A tyrosine set in a helix marks this site on a DsrE/DsrF-like family protein from Picrophilus torridus. Nearby lie hydrophobic side chains and charged groups of both signs. The binder is a 118-residue nanobody, numbered sequentially along its chain rather than by an antibody scheme. All structures and binding effects here are model predictions, and experiments might show otherwise.

Target sequence: MDRLLIIIVSGDKERAMLGMNFAMHTTIDTKLVLFGPSENLVTEDDDARNMASKLIENGIITTACINYVKDKPAESKLREMRIVLEPVGKIISDYIKDGYVPVTF

Starting nanobody: EVQLVESGGGLVQPGGSLRLSCAASDYTLSDAYVGWYRQAPGKGREFVAAIDADGNTYYADSVKGRFTISRDNSKNTVYLQMNSLRAEDTAVYYCAAINPRRGGKEYWGQGTQVTVSS

A model of the two together, with the target as the first chain:
């Protein structure tokens, strides 16, 4: 059974949007984690925010990294979007152990 | 069928305390990220506090030092102890749960009303 874990690190809009758009349209069982500059991007850019909101509604986004945004403006904004904020290292490891193949953007 | 049920809301005077409970059926809260959110009339839903599966706690700035989130795994229940309540804390309080390690659906309770009024 094919399972995909998309990890969006990049704060570059074009690269991040490619990863999110792929997650939205793939037929493979897919989950997505925001990890790094992408966490700021989805709070600051309207197109990225709208795409991330759709991914949340579809249950594709699971978490964003609390350690990257803690005590910064993005923290409260991500919580308002209802993205779970946790340390993501263990989350990623657990997905890999559960057979998800990681792909980074 | 997964159900989250909030309880413990009510009317309280400023400076008072309430303890909210979120009890789950057909869902294990000890493995979950559990959050409390609130919504005042005419406003959006606002993050209040959360506890993750490892027991780390997180609070909105507006409630730090006044509210405490905790979990009792033997009762499959998460609590929000609310002290030093203010009029601006008046809202419907919701609990929500998700297991981010397995992905999937976010579950919400029906909400419990908290009213702080003299």
């Amino acid at each position: 059974m094919d399972r995909l874990l998309i990890i969006i690190v990049s704060g570059d809009k074009e690269r991040a949007m490619l990863g999110m758009n792929f997650a939205m349209h793939t037929t493979i069982d897919t989950k997505l984690v925001l990890f790094g500059p992408s966490e700021n991007l989805v709070t600051e850019d309207d197109d990225a925010r709208n795409m991330a909101s759709k991914l949340i509604e579809n249950g594709i986004i699971t978490t964003a990294c609390i350690n990257y945004v803690k005590d910064k403006p993005a923290e409260s904004k991500l919580r308002e979007m209802r993205i779970v904020l946790e340390p993501v290292g263990k989350i990623i490891s657990d997905y890999i152990k559960d057979g998800y193949v990681p792909v980074t953007f | 069928e997964v159900q989250l049920v909030e309880s413990g809301g009510g009317l309280v005077q400023p400076g008072g305390s309430l303890r909210l409970s979120c009890a789950a059926s057909d869902y294990t809260l000890s493995d979950a990220y559990v959050g409390w959110y609130r919504q005042a009339p005419g406003k959006g839903r606002e993050f209040v506090a959360a506890i993750d599966a490892d027991g780390n706690t997180y609070y909105a700035d507006s409630v730090k030092g006044r509210f405490t989130i905790s979990r009792d795994n033997s009762k499959n229940t998460v609590y929000l102890q609310m002290n030093s309540l203010r009029a601006e804390d008046t809202a419907v309080y919701y609990c929500a749960a998700i297991n981010p390690r397995r992905g999937g659906k976010e579950y919400w309770g029906q909400g419990t009303q908290v009213t702080v009024s003299s």

At the start, the nanobody's CDR3 loop runs past that tyrosine, Tyr95, and over the target's Thr63, Val84 and Ile91. CDR1 and CDR2 approach the target's Arg79, Glu86 and Lys90, while framework aromatics lie against its Arg79 and Arg82. Each variant is built on the best design so far and compared with it.

What does P100T, in CDR3, do?

Result: The variant is predicted to bind worse. The binder's Pro100 rests against the target's Thr63, Val84 and Ile91, and its backbone hydrogen-bonds to Tyr95. With threonine, the model finds no reliable binding arrangement. Proline's ring may both fill this largely nonpolar spot and hold the loop in shape.

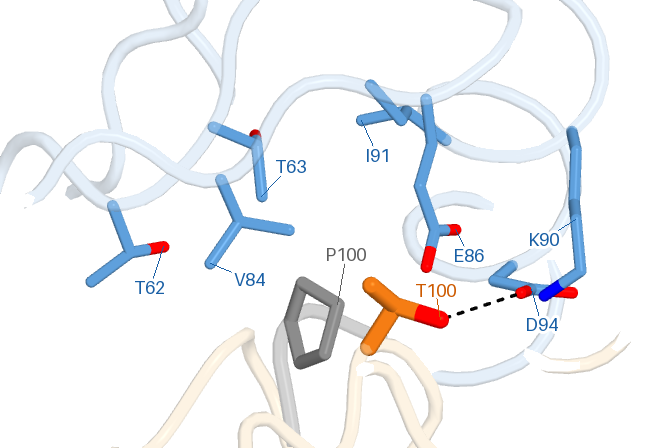
P100T near the target's Thr63, Val84 and Ile91, with the old side chain gray, the new one orange and target residues blue. Only one of the repeated predictions is pictured each time, with dashes for its possible hydrogen bonds; only those that persist from model to model count as bonds in the text.

How does the CDR3 pair P100N and G103H fare?

Result: Predicted affinity decreases. The binder's Pro100 and Gly103 both offer backbone hydrogen bonds to the target's Tyr95, and once they are replaced the nanobody's placement becomes uncertain. Asparagine is more polar and flexible than proline, and histidine adds a ring where there was no side chain. Either could be responsible.

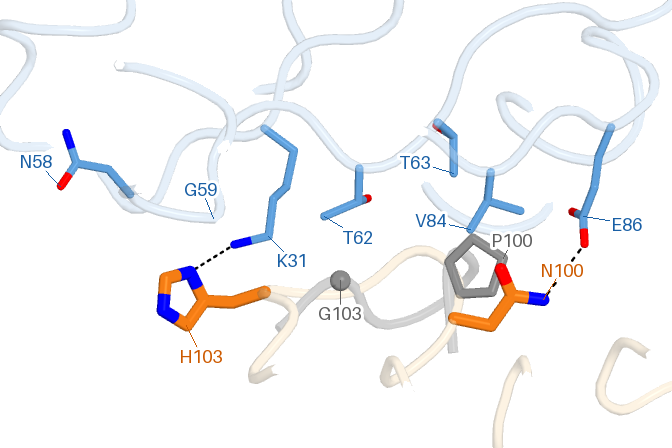
P100N and G103H with the target's Gly59, Thr62, Thr63 and Val84.

What happens with D52L in CDR2 and R101L in CDR3?

Result: By the model, this variant is less likely to bind. The binder's Asp52 sits against the target's similarly charged Glu86, so leucine might seem a relief. Arg101, however, forms salt bridges with the target's Glu86 and Asp94, which leucine cannot do. No dependable complex emerges, and the two effects cannot be separated.

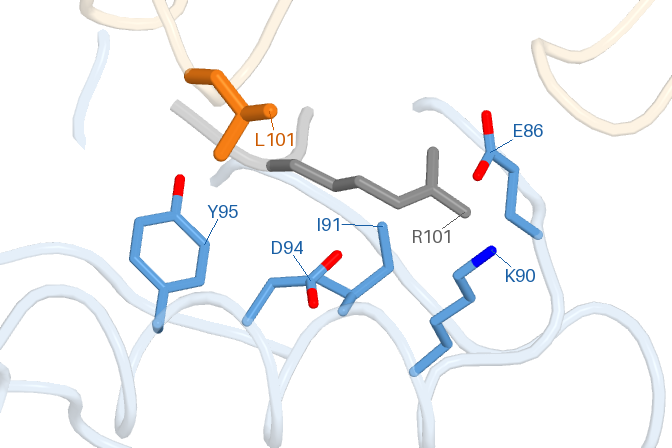
R101L, laid onto the earlier design's pose, beside the target's Glu86, Ile91 and Asp94.

What is the effect of E106D in CDR3?

Result: The replacement is predicted to be deleterious. The binder's Glu106 makes a salt bridge with the target's Arg82. Aspartate keeps the charge but is one carbon shorter, and the model no longer settles on a pose. Reach may matter here, since charge alone does not preserve the fit.

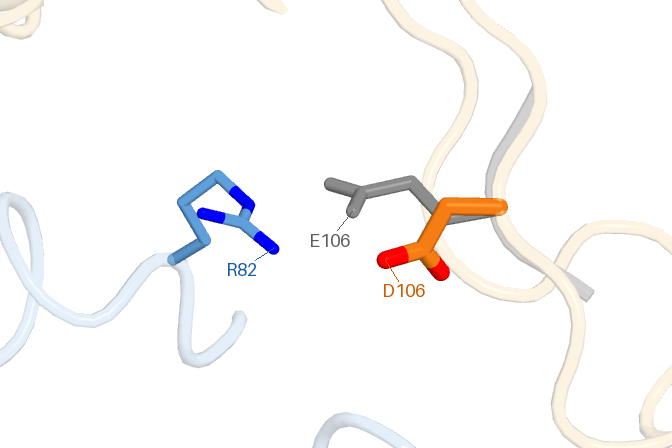
E106D, laid onto the earlier design's pose, next to the target's Arg82.

What follows from Y33W in CDR1 together with R102K in CDR3?

Result: Predicted affinity increases greatly. The binder's Tyr33 hydrogen-bonds to the target's Arg79 and lies against Val84 and Glu86. Tryptophan gives up the hydrogen bond but keeps the other contacts, and its broader ring may cover that strand better. At binder position 102, arginine and lysine both just graze the target's Tyr95. Neither replacement is tested alone, so the gain belongs to the pair, and both are carried forward.

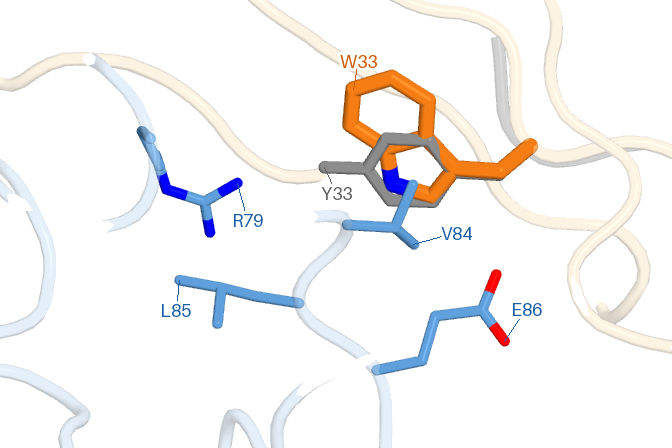
Y33W with the target's Arg79, Val84, Leu85 and Glu86.

How do D54R in CDR2 and G104T in CDR3 affect the design?

Result: The variant is predicted to bind much worse. In the best design so far, the binder's Asp54 only brushes the target's Lys90, as does the arginine replacing it. Gly104 shares a backbone-to-backbone hydrogen bond with the target's Gly59, whereas threonine keeps no lasting contact. A branched side chain may prevent that close approach, though the charge reversal could also contribute.

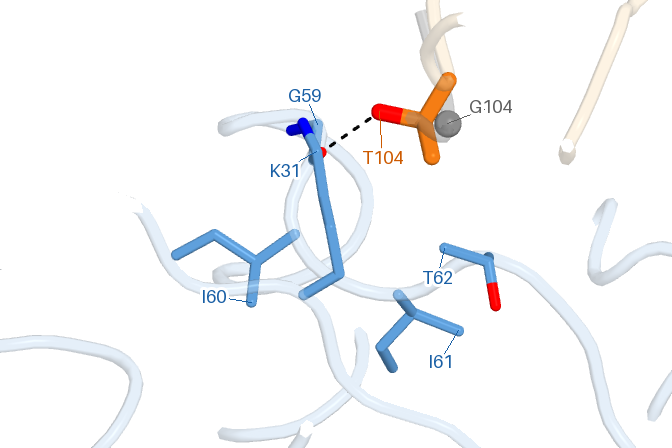
G104T near the target's Lys31, Gly59 and Thr62.

What about G103Y with K105T, both in CDR3?

Result: Together they are predicted to be strongly deleterious. The binder's Gly103 hydrogen-bonds through its backbone to the target's Tyr95, while Lys105 makes only glancing contact with Gly59. The variant cannot be placed with confidence. Crowding by the new tyrosine is plausible, but the threonine's share is unknown.

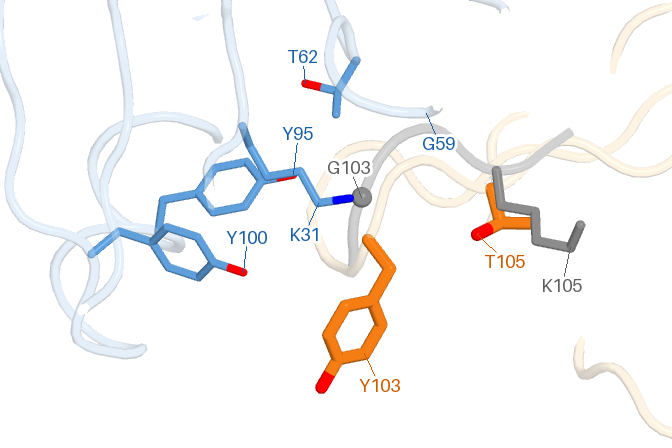
G103Y and K105T with the target's Lys31, Gly59 and Tyr95.

What does D54R in CDR2 do by itself?

Result: Predicted affinity falls. The faint contact between the binder's Asp54 and the target's Lys90 disappears, and the binder's Arg101 no longer lies near that lysine either. Changing a negative charge to a positive one near a lysine may be unfavorable. The loss is smaller than with G104T included, which suggests that the threonine carries its own cost.

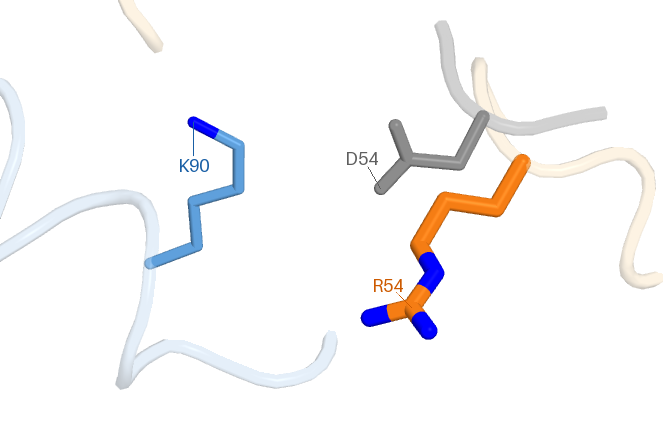
D54R and the target's Lys90.

How does the design respond to G103A in CDR3?

Result: The model makes it far less likely to bind. Alanine adds only a methyl group, yet the arrangement in which the binder's Gly103 hydrogen-bonds to the target's Tyr95 is no longer reliably found. The loop may need a backbone bend that glycine adopts easily, or it may lack room for a side chain. Either would also fit the variants with histidine and tyrosine here.

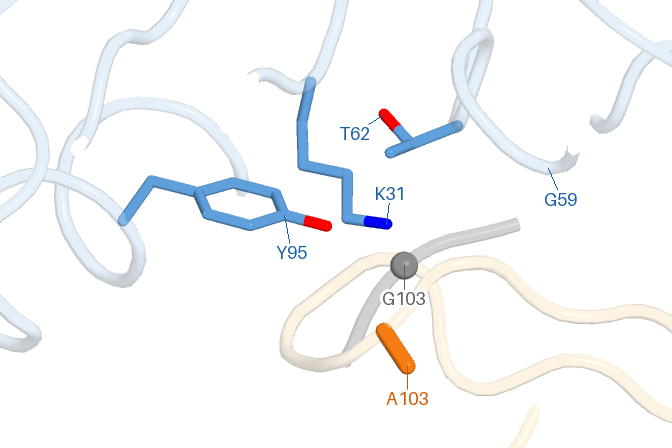
G103A among the target's Lys31, Gly59, Thr62 and Tyr95.

What comes of R101S in CDR3?

Result: Predicted affinity drops sharply. The binder's Arg101 lies along the target's Ile91 and Asp94 and forms a salt bridge with the latter, despite the positive Lys90 nearby. Serine has neither the length nor the charge for this, which probably explains why the complex becomes uncertain.

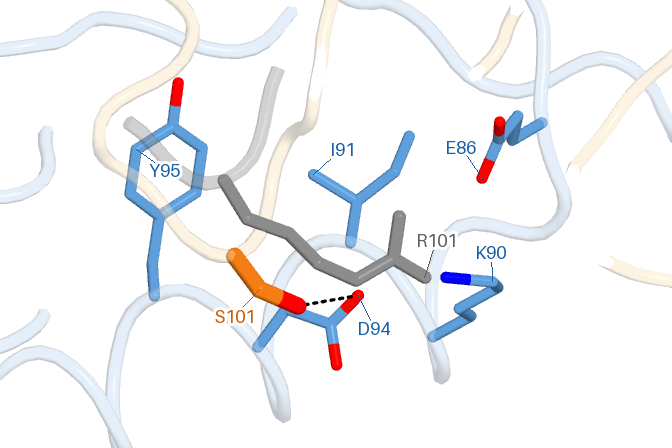
R101S facing the target's Lys90, Ile91 and Asp94.

And if R101S is combined with G104T in the same loop?

Result: This variant is predicted to bind far worse. It alters both the binder residue that pairs with the target's Asp94 and the one that hydrogen-bonds to Gly59, and no trustworthy pose results. R101S alone already causes a large loss, so little is learned about the threonine.

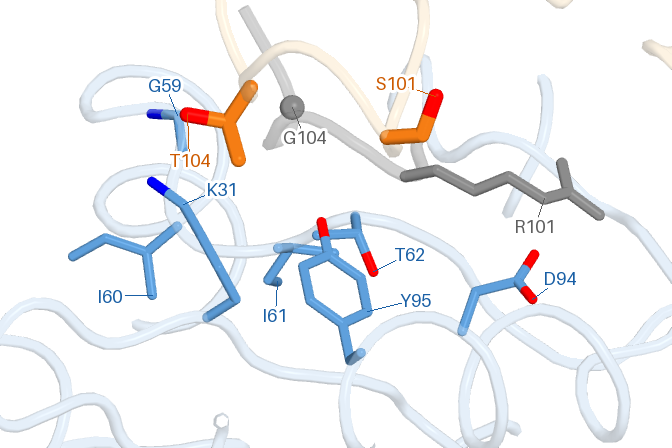
G104T and R101S, laid onto the earlier design's pose, with the target's Gly59, Asp94 and Tyr95.

How does R101T in CDR3 compare?

Result: The replacement is predicted to be highly deleterious. Threonine has a methyl group that serine lacks, but it is still short and neutral, and the model again cannot dock the nanobody with confidence. All the replacements tried here are consistent with a need for a long, positive side chain that crosses the target's Ile91 and reaches Asp94.

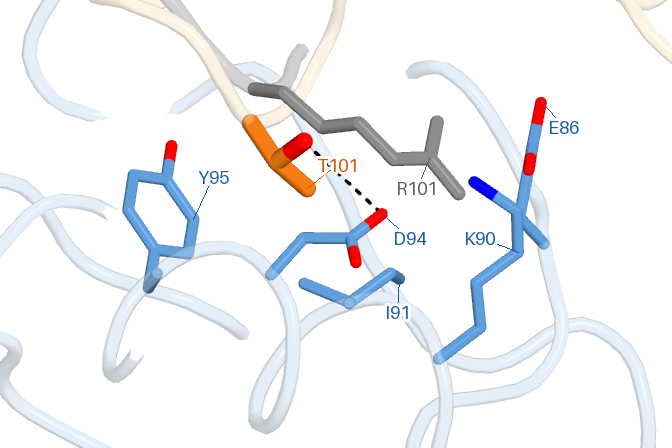
R101T beside the target's Lys90, Ile91 and Asp94.

What do D52N in CDR2 and G103M in CDR3 bring?

Result: The variant is much less likely to bind, by the model. Asparagine removes the binder's negative charge beside the target's Glu86, while methionine adds bulk where the binder's backbone meets Tyr95. The pose is left unresolved. Given the alanine result, losing Gly103 could be enough to explain this, so the effect of D52N remains unknown.

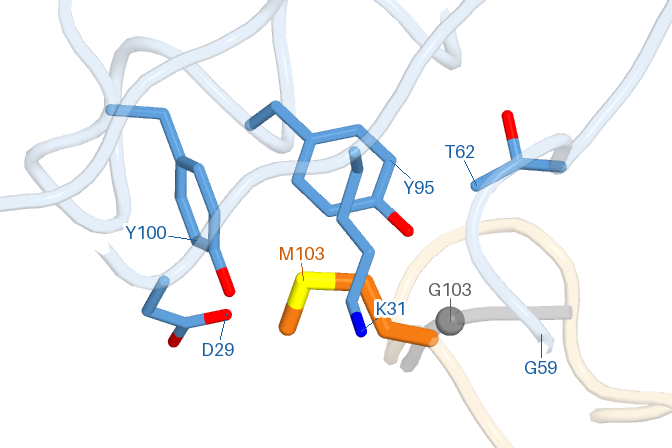
G103M, laid onto the earlier design's pose, near the target's Lys31, Gly59 and Tyr95.

What happens when A53G in CDR2 joins G104F in CDR3?

Result: Predicted affinity decreases steeply. The binder's Ala53 has only marginal contact with the target's Glu86, while Gly104 hydrogen-bonds to the backbone of Gly59. With both replaced, no clear binding mode is found. A phenyl ring may obstruct that backbone pairing, although the new glycine could also loosen CDR2.

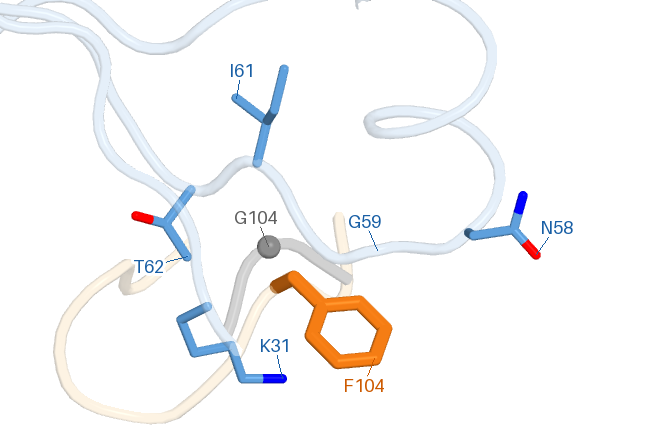
G104F with the target's Lys31, Asn58, Gly59 and Thr62.

What is the effect of E106M in CDR3?

Result: The variant is predicted to bind far better. The binder's Glu106 gives up its salt bridge with the target's Arg82, and methionine lies against that arginine instead. Arginine has a hydrocarbon stem as well as a charge, and a long nonpolar partner may suit it here. This would also fit the earlier loss with short, charged aspartate.

Other contacts shift too. The binder's Arg101 gains a backbone hydrogen bond to the target's Tyr95, and Lys105 gains a hydrogen bond to the backbone of Glu57. Meanwhile, the binder's Ile98 and Pro100 lose contact with the target's Val84 and Thr62, respectively. E106M is carried forward.

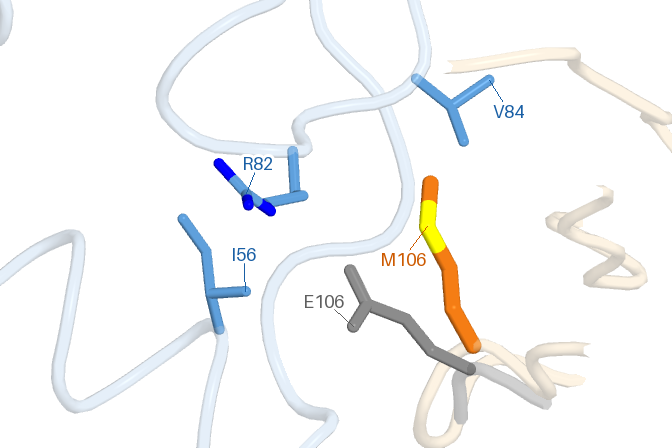
E106M with the target's Ile56, Arg82 and Val84.

How does G104R in CDR3 fare?

Result: Predicted affinity declines greatly. The binder's Gly104 hydrogen-bonds to the backbone of the target's Gly59, but arginine instead presses against the target's Lys31, bringing positive charges together. The newly gained hydrogen bonds from the binder's Arg101 and Lys105 also vanish. Repulsion may contribute, but the variants with neutral threonine and phenylalanine suggest that bulk itself fits poorly here.

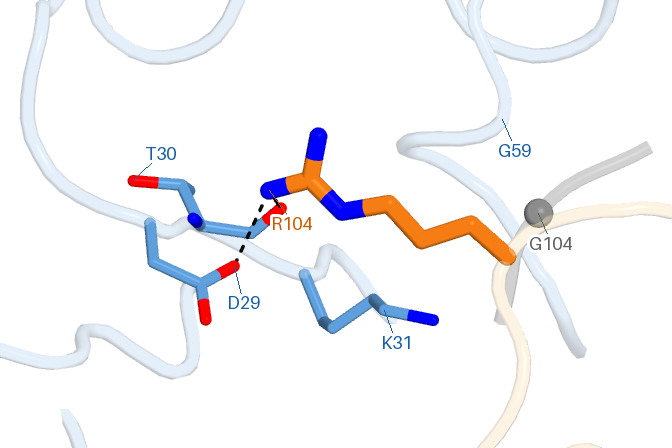
G104R near the target's Asp29, Lys31 and Gly59.

The best design overall carries Y33W, R102K and E106M. It is predicted to bind far better than the starting nanobody, and the model is confident of its interface.

Final nanobody: EVQLVESGGGLVQPGGSLRLSCAASDYTLSDAWVGWYRQAPGKGREFVAAIDADGNTYYADSVKGRFTISRDNSKNTVYLQMNSLRAEDTAVYYCAAINPRKGGKMYWGQGTQVTVSS

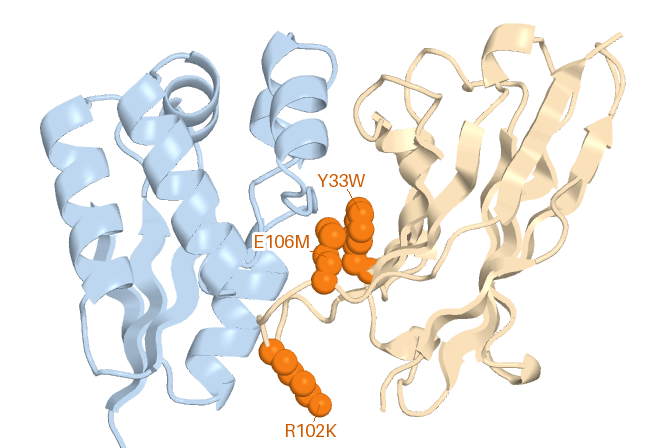
The whole final complex, with the target pale blue, the binder pale orange and the side chains that differ from the start as orange spheres.

For this target, the predictions favor a CDR3 whose backbone comes close enough to hydrogen-bond with Tyr95 and Gly59. That means glycine at binder positions 103 and 104, and proline at 100 against the target's Thr63 and Ile91. They favor a long, positive arginine at binder position 101 for the target's Ile91 and Asp94. At 106 they prefer nonpolar methionine, which joins the framework's Trp108 against the target's Arg82.

Tryptophan at binder position 33 covers the target's Val84 and Glu86, though its predicted benefit is seen only together with Lys102. The binder's Tyr37 and Phe47 meet the target's Arg79, Tyr58 meets Ile66, and Lys105 reaches the backbone of Glu57, but none of these is tested alone.

The predictions argue against side chains at binder positions 103 and 104, small polar residues at 100 and 101, aspartate at 106 and arginine at 54. They also caution against judging by charge alone: the best design tolerates the binder's Asp52 beside the target's Glu86 and its Arg45 beside Arg82, and it trades a salt bridge for nonpolar contact.